# Side-chain changes in a minibinder for a phage protein

The target is a phage protein from Enterobacterales.

Target sequence: MSDIYNHLVRNNFSTMSTEEIKDLRKHSDGAHSAVMAAMSAMGELAFWSADNENYADCQARDDLRRIGEALMYLPRIAEALNDTAQHADFEIHHRERFPKW

Starting minibinder sequence: MSVEFILELILDIVDAFESMARKSRISKRALKEIVESFEEVFEALVKIIGDDDDDGDALAEFRRRFR

Here is the predicted structure of the unmutated complex.
Amino acid sequence: MSDIYNHLVRNNFSTMSTEEIKDLRKHSDGAHSAVMAAMSAMGELAFWSADNENYADCQARDDLRRIGEALMYLPRIAEALNDTAQHADFEIHHRERFPKW
Amino acid sequence: MSVEFILELILDIVDAFESMARKSRISKRALKEIVESFEEVFEALVKIIGDDDDDGDALAEFRRRFR
């Protein structure tokens, strides 16, 4: 399995303006929060589905595989997005702390 | 691994949970939150990684399918 983290994470900003880095920080941070919110909602849905008598055991078994696949990837996606936002944030503060004269 | 793989993965995840909600006949509130959250993820990923028309087509397909 390719490491999805490495395809998403950004830590080299040498070709980007500070404003472009601010845009990247904003979108990466927003996406990280959205993945975390999605995972929470997925957990809620799965929890109540398992408690529901209309949800047959064979259907639950089939869905468990798909839930497992999501859990294999989503935390790595969230990790990459958060790391990108933090790398961008550090670079922005560095540039603003040490501006050219 | 292409950005298409990541976007297709997200589509598959949302499809799985939509199917689960339908099979279990539980409230659509959690499903709506899943869809809205992953749409935001999708939009952000297209801006972060994608800059071609195929990525925009994937976002349009997500919206058509789940909204």

All structures and binding outcomes here are computed predictions, not measurements.

## Ile13Val/Met20Leu/Glu33Ile

The starting binder is the first working design. In its first helix, Ile13 touches target Met42, Ala70 and Leu74, while Met20 lies against target Leu45, Ala46, Ser49, Tyr55, Asp63 and Ile67. Glu33, in the second helix, meets target Ala41 near Glu44.

This mutant is predicted to be a much weaker binder than the working design and is dropped. It has no reliable modelled placement, so no single change can be blamed.

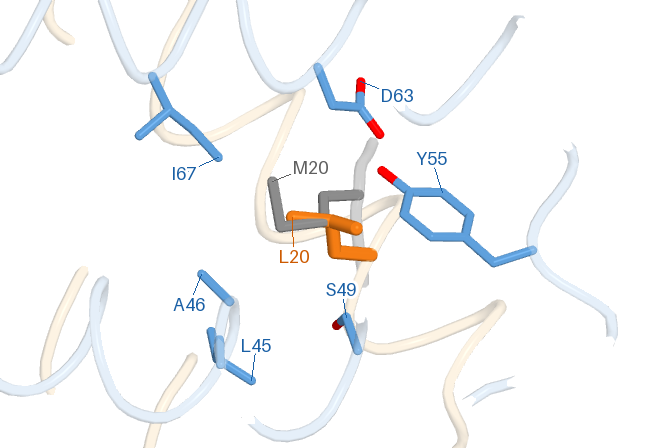
Met20Leu near target Leu45, Tyr55 and Ile67, with the old side chain gray, the new one orange and target residues blue. Each close-up shows one of several predicted models, with close polar atoms joined by dashes; the text goes by what most predictions agree on, which may be fewer bonds.

## Phe17Met/Lys23Glu/Glu33Arg

In the first helix, Phe17 rests on hydrophobic target residues Met42, Leu45 and Ile67, and Lys23 touches target Tyr55 and Gln59 and forms a salt bridge with Asp63. Glu33 sits near the like-charged target Glu44.

With these changes, the binder's hold is expected to loosen, and they are set aside. Met17 keeps the same neighbors and Arg33 pairs with target Glu44, but Glu23 retains only Tyr55. The lost bridge or aromatic ring may outweigh the new pairing.

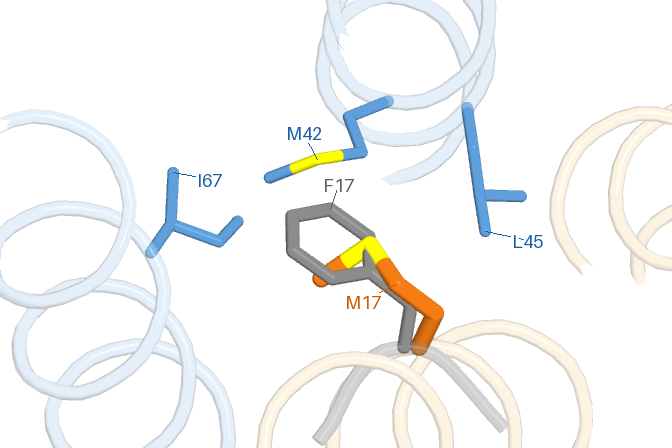
Phe17Met beside target Met42, Leu45 and Ile67.

## Leu45His

The binder's own Leu45, in the second helix, only grazes target Leu8 and Leu81.

The predicted result is a large loss relative to the working design, which stays. The model cannot place the mutant with confidence. Such light contact explains little, though polar histidine may disturb hydrophobic packing within the binder.

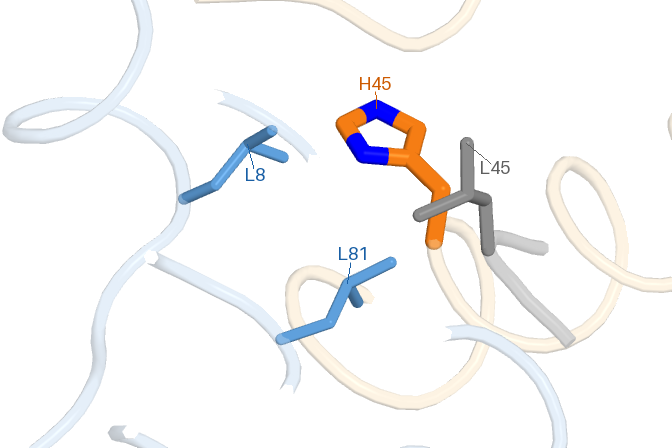
Leu45His near target Leu8 and Leu81.

## Leu9Ile/Phe17Ile/Arg25Thr

Leu9, in the first helix, leans on target Tyr73, and Phe17 on target Met42, Leu45 and Ile67. Arg25, in the connecting loop, touches target Asn54.

Of the two, the working design is by far the better predicted binder and is retained. The mutant's position is uncertain. Isoleucine branches close to the backbone and might fit either helical site poorly.

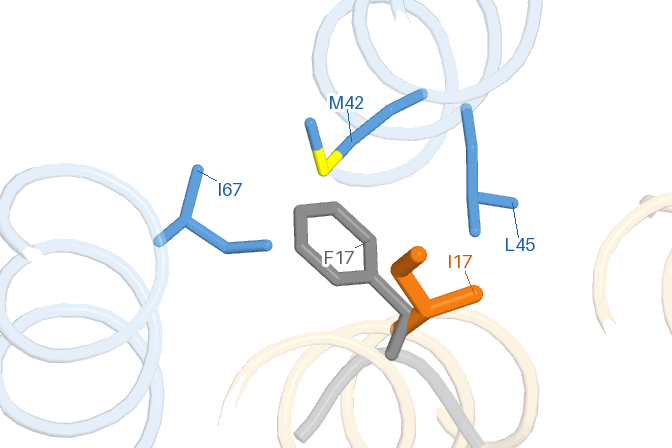
Phe17Ile with target Met42, Leu45 and Ile67.

## Ile13Met

Binder Ile13 sits against target Met42, Ala70 and Leu74.

Ile13Met greatly weakens predicted binding and is not kept. Met13 reaches the same residues, and binder Leu9 gains target Ala70. Farther along, however, binder Met20 and Lys23 lose target Asp63, and binder Ser24 loses Tyr55. The longer side chain may shift how the helix sits.

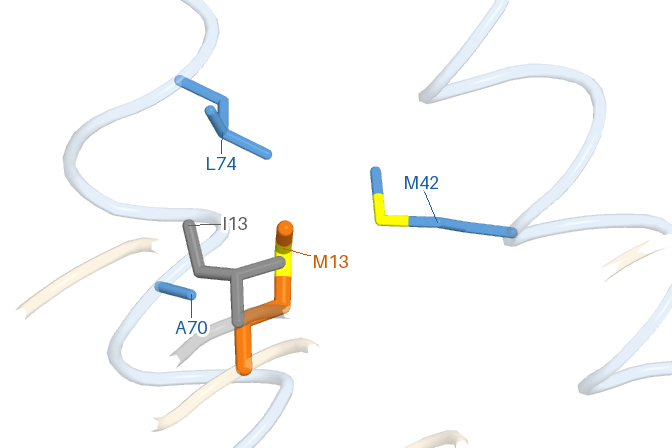
Ile13Met among target Met42, Ala70 and Leu74.

## Phe17Ile/Lys23Arg/Ala44Leu

Binder Phe17 covers the hydrophobic patch around target Met42, Lys23 pairs with target Asp63, and Ala44, in the second helix, touches target Ala31.

Relative to the working design, these changes make the predicted interaction much weaker, and none is adopted. No dependable pose emerges. Removing the ring and crowding a close alanine contact are both plausible causes.

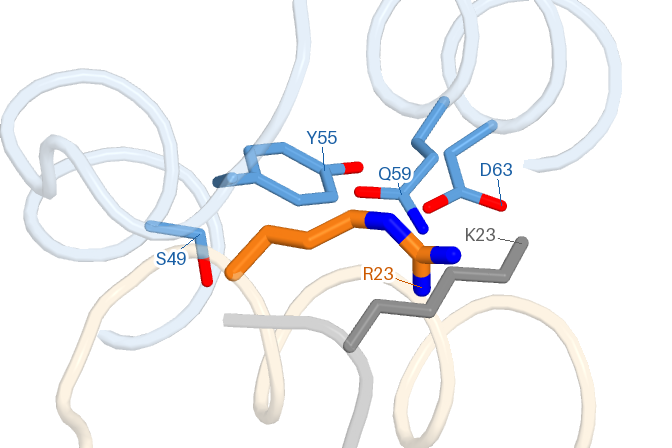
Lys23Arg laid onto the working design's pose, near target Ser49, Tyr55, Gln59 and Asp63.

## Phe17Tyr

Binder Phe17 contacts target Met42, Leu45 and Ile67, all nonpolar.

The mutant is a far weaker binder in the prediction, so phenylalanine stays. Although the model offers no trustworthy pose, the only difference is a hydroxyl, which suggests that the site lacks room or a hydrogen-bond partner for it.

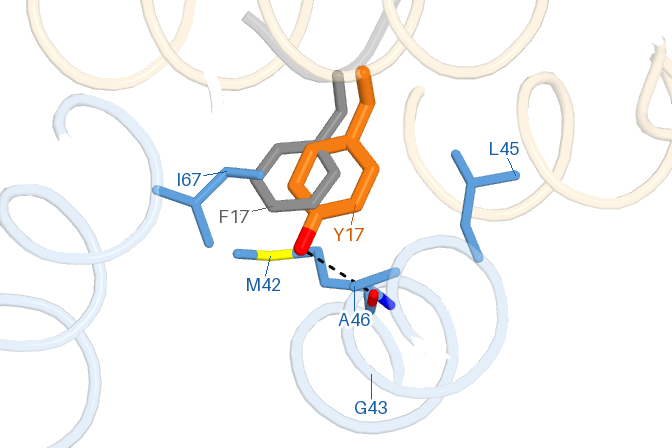
Phe17Tyr near target Met42, Gly43, Leu45, Ala46 and Ile67.

## Asp12Tyr/Phe17Leu/Val41Ala

Asp12, in the first helix, forms a salt bridge with target Arg66 close to Glu69. Phe17 occupies the patch around target Met42, and Val41, in the second helix, touches target Ala34 and Val35.

With all three present, the modelled hold loosens sharply, and the mutant is discarded. Its placement is unresolved, but shrinking two hydrophobic side chains could leave the interface underfilled.

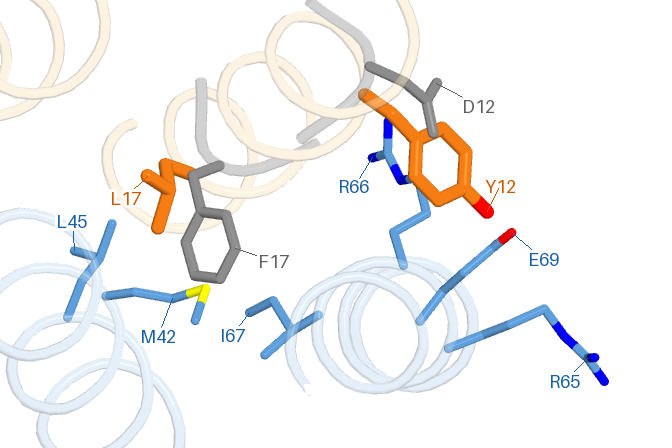
Phe17Leu and Asp12Tyr with target Met42, Leu45, Arg66, Ile67 and Glu69.

## Ala30Lys/Ser37Ala/Phe38Leu

Along the binder's second helix, Ala30 touches target Glu44 and Leu45, Ser37 meets target Ala37 and Ala38, and Phe38 reaches target Ala38, Met42 and Leu74.

The computed outcome is a loss, leaving the working design unchanged. Lys30 forms a salt bridge with target Glu44, and binder Leu45 settles against target Leu8, Ile77 and Leu81. However, the new Ala37 keeps only target Ala38, Leu38 misses Leu74, and binder Ile13 loses Met42. Thinner central packing may be responsible.

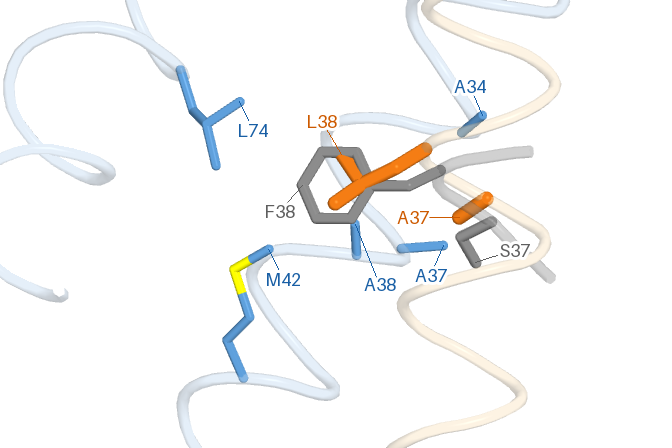
Phe38Leu and Ser37Ala near target Ala37, Ala38, Met42 and Leu74.

## Leu9Tyr/Phe17His/Ser37Pro

Binder Leu9 rests on target Tyr73, Phe17 on the patch around target Met42, and Ser37 on target Ala37 and Ala38.

Between this mutant and the working design, the prediction strongly favors the latter, which stays. Tyr9 adds target Ile77 and hydrogen bonds to the backbone at Glu69 and Ala70. His17 and Pro37 keep their predecessors' neighbors, but a polar ring on a nonpolar patch and a proline within a helix are both likely liabilities.

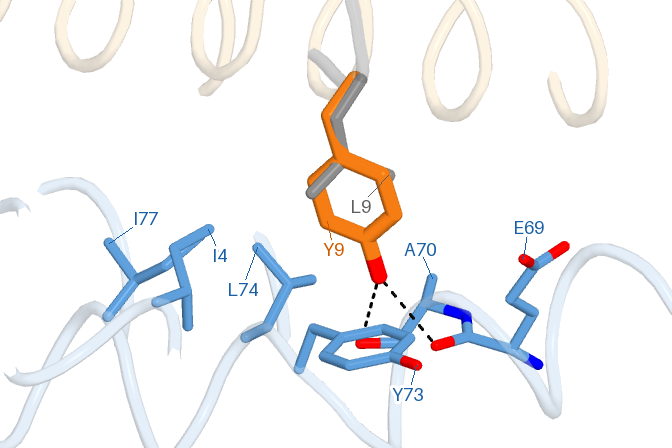
Leu9Tyr beside target Glu69, Ala70, Tyr73 and Ile77.

## Phe5Ile/Arg25Met/Val41Gln

Phe5, early in the first helix, lies against target Tyr73. Arg25 touches target Asn54, and Val41 meets target Ala34 and Val35.

These changes greatly weaken computed binding and are left behind. The model finds no convincing arrangement. Losing an aromatic contact or putting an amide on a nonpolar surface could each contribute.

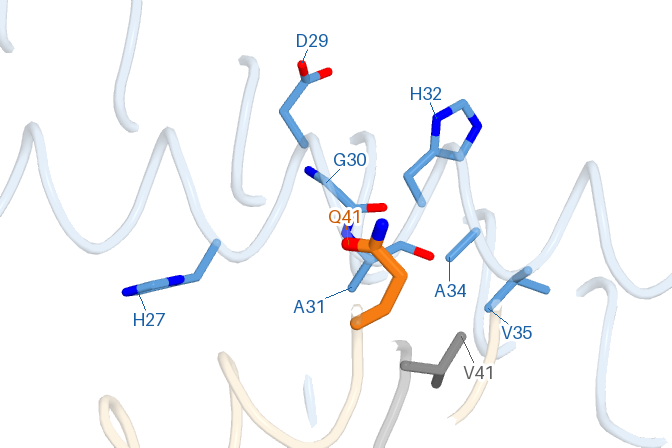
Val41Gln laid onto the working design's pose, near target Ala31, Ala34 and Val35.

## Asp12Gly

Binder Asp12 lies between opposing influences, pairing with target Arg66 while close to the like-charged Glu69.

Asp12Gly makes the predicted interaction weaker and is not adopted. Gly12 hardly reaches target Arg66, and binder Asp15 also loses its bridge to that arginine. This loss may matter, as may glycine's tendency to destabilize helices.

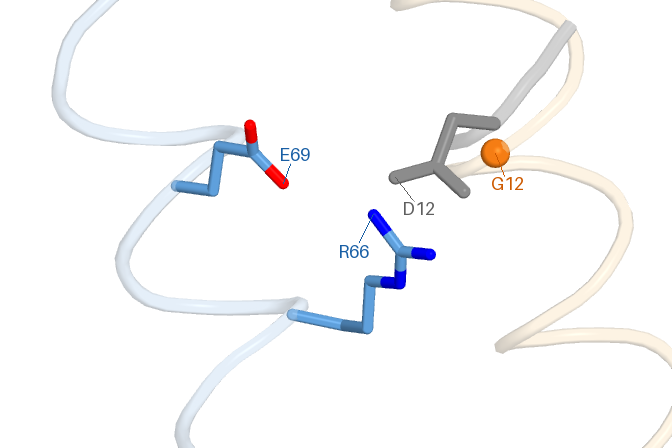
Asp12Gly near target Arg66 and Glu69.

## Met1Asp/Asp12His/Glu40Ile

Met1, at the binder's tip, touches target Ile4 and His7. Asp12 pairs with target Arg66, and Glu40, in the second helix, meets target Ala34.

The mutant's predicted binding is about the same, so the working design stands. Asp1 and His12 make no lasting target contact, while Ile40 stays on Ala34. Unless the changes offset one another, the Asp12 bridge appears dispensable, which points toward helix flexibility as glycine's problem.

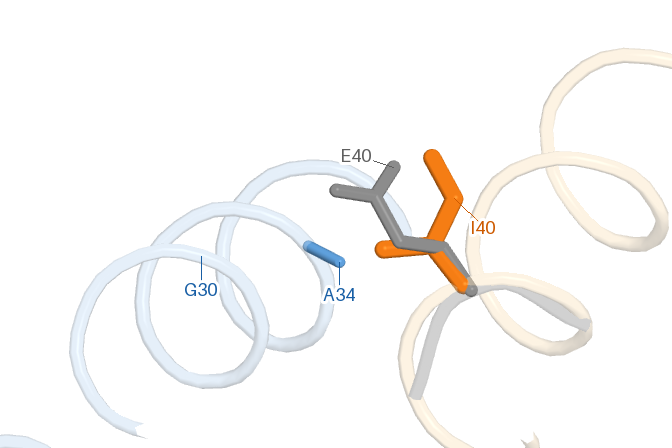
Glu40Ile near target Gly30 and Ala34.

## Ile13Val/Glu33Arg/Leu45Phe

Binder Ile13 contacts target Met42, Ala70 and Leu74, Glu33 lies by target Ala41 and Glu44, and Leu45 brushes target Leu8 and Leu81.

Given these changes, the hold is expected to loosen greatly, and none is kept. No credible pose is available. Both Val13 mutants fare badly, consistent with a need for isoleucine's shape, but neither isolates that change.

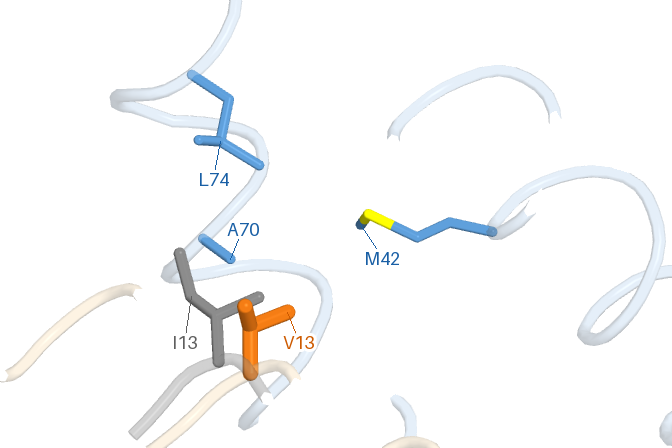
Ile13Val beside target Met42, Ala70 and Leu74.

## Lys23Asn

Binder Lys23 runs past target Tyr55 and Gln59 to pair with Asp63.

The prediction shows a large loss, so lysine remains. Asn23 still touches Tyr55 and Gln59 but, being short and neutral, cannot form the salt bridge. Binder Ala30 also loses target Glu44. The missing charge is probably part of the cost.

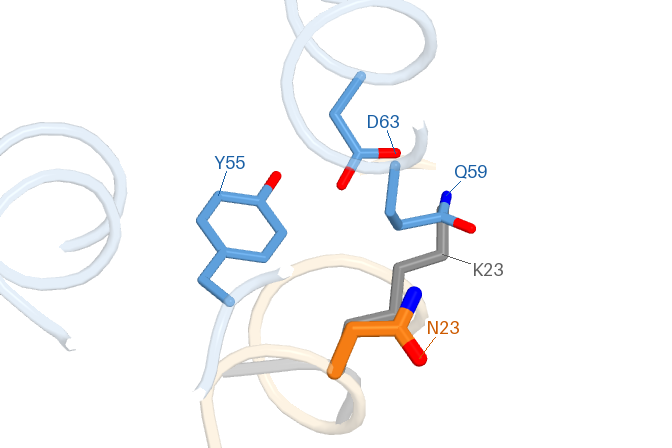
Lys23Asn with target Tyr55, Gln59 and Asp63.

## Lys23Arg

Here the positive charge that binder Lys23 offers target Asp63, beside Tyr55 and Gln59, is preserved.

Of the two, the working design is the better predicted binder and is retained. Arg23 keeps these contacts, bridge included, although binder Ala30 again loses target Glu44. The smaller penalty than with asparagine suggests that charge helps, but the local contacts do not explain the preference for lysine.

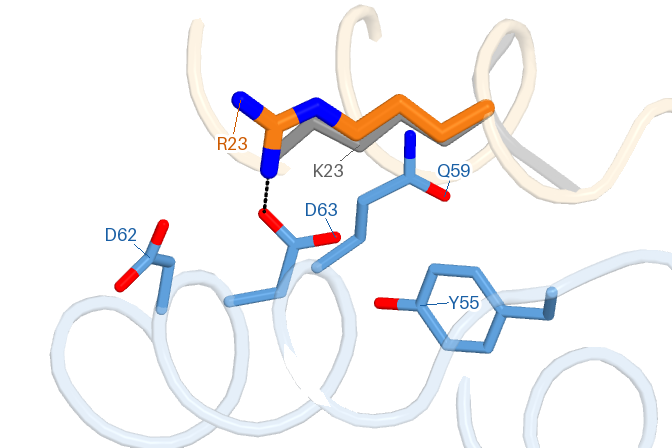
Lys23Arg near target Tyr55, Gln59, Asp62 and Asp63.

## Ser37Asn

Binder Ser37 faces the small side chains of target Ala37 and Ala38.

Ser37Asn improves predicted binding, and this mutant becomes the working design. Asn37 touches target Ala34 and Ala38. Binder Leu9 gains target Glu69, and binder Ile48 makes a backbone hydrogen bond with Arg10, while contacts from binder Ala44 to target Ala31 and from Ile48 to His27 disappear. The somewhat longer side chain may seat the helices more favorably.

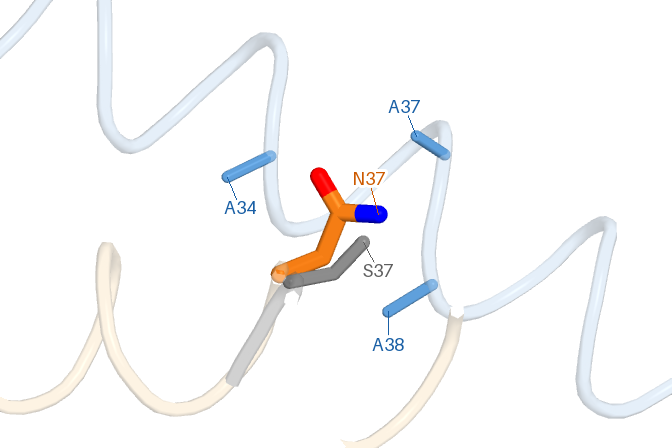
Ser37Asn beside target Ala34, Ala37 and Ala38.

## Ala16Val/Arg25Gly/Ile49Tyr

In the Asn37 design, first-helix Ala16 touches target Arg66, loop residue Arg25 touches target Asn54, and second-helix Ile49 meets target Leu8.

Together these changes make the predicted interaction stronger, and all are carried forward. Val16 spreads across target Asp63, Arg66 and Ile67. Tyr49 stays against Leu8 and hydrogen bonds to its backbone, while Gly25 has no stable target contact. Nearby packing rearranges, with binder Ile13 trading target Leu74 for Ile67. Fuller packing and the hydrogen bond may both help, but their shares cannot be separated.

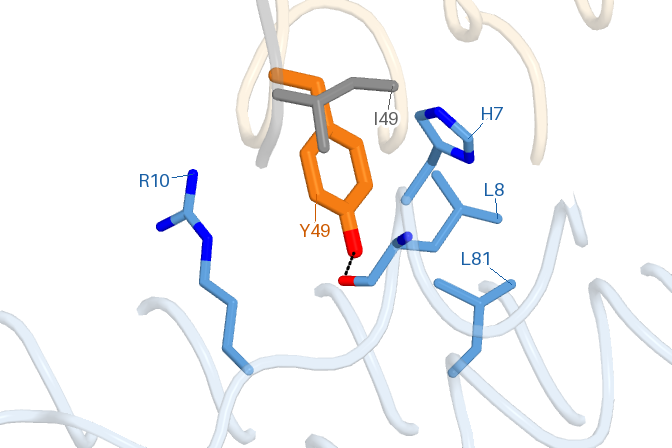
Ile49Tyr near target His7, Leu8, Arg10 and Leu81.

## Ala16Val/Arg25Gly/Ser37Asn/Ile49Tyr

The best design overall combines these four changes. It is predicted to bind better than the starting binder, with a confidently modelled interface.

Final sequence: MSVEFILELILDIVDVFESMARKSGISKRALKEIVENFEEVFEALVKIYGDDDDDGDALAEFRRRFR

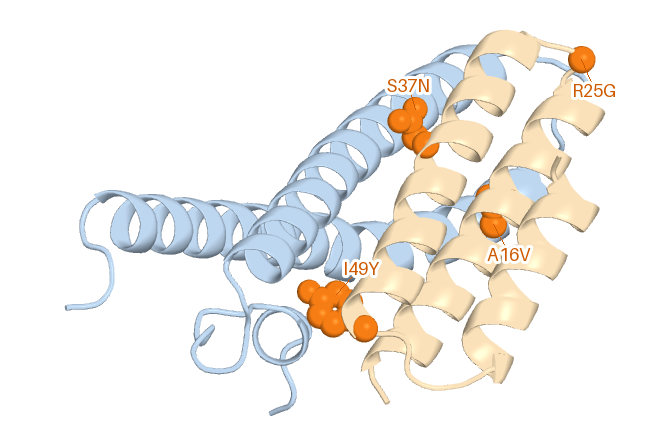
The final complex, with the target pale blue, the binder pale orange and side chains that differ from the start as orange spheres.

## What the target wants

The predictions favor a closely fitted hydrophobic center around target Met42, Leu45, Ile67 and Leu74, supplied by binder Ile13, Phe17, Met20, Ile34 and Phe38. Single changes support isoleucine at 13 and phenylalanine at 17, whereas the case for the others rests on contacts or combined changes. Binder Phe5 and Leu9 cover target Tyr73, Val41 covers Ala34 and Val35, and binder Leu45 is best left alone despite its light contact.

Around that center, the predictions favor asparagine at binder position 37 and, as a set, valine at 16, glycine at 25 and tyrosine at 49. Lysine is the preferred residue tried at 23, although its bridge to target Asp63 is absent from the final model. Binder Asp12 and Asp15 pair with target Arg66, but position 12 seems to tolerate histidine.

The predictions disfavor polar groups at binder positions 17 and 45, methionine at 13, glycine at 12, and probably proline at 37. New salt bridges to target Glu44 do not rescue mutants that also lose a central aromatic ring.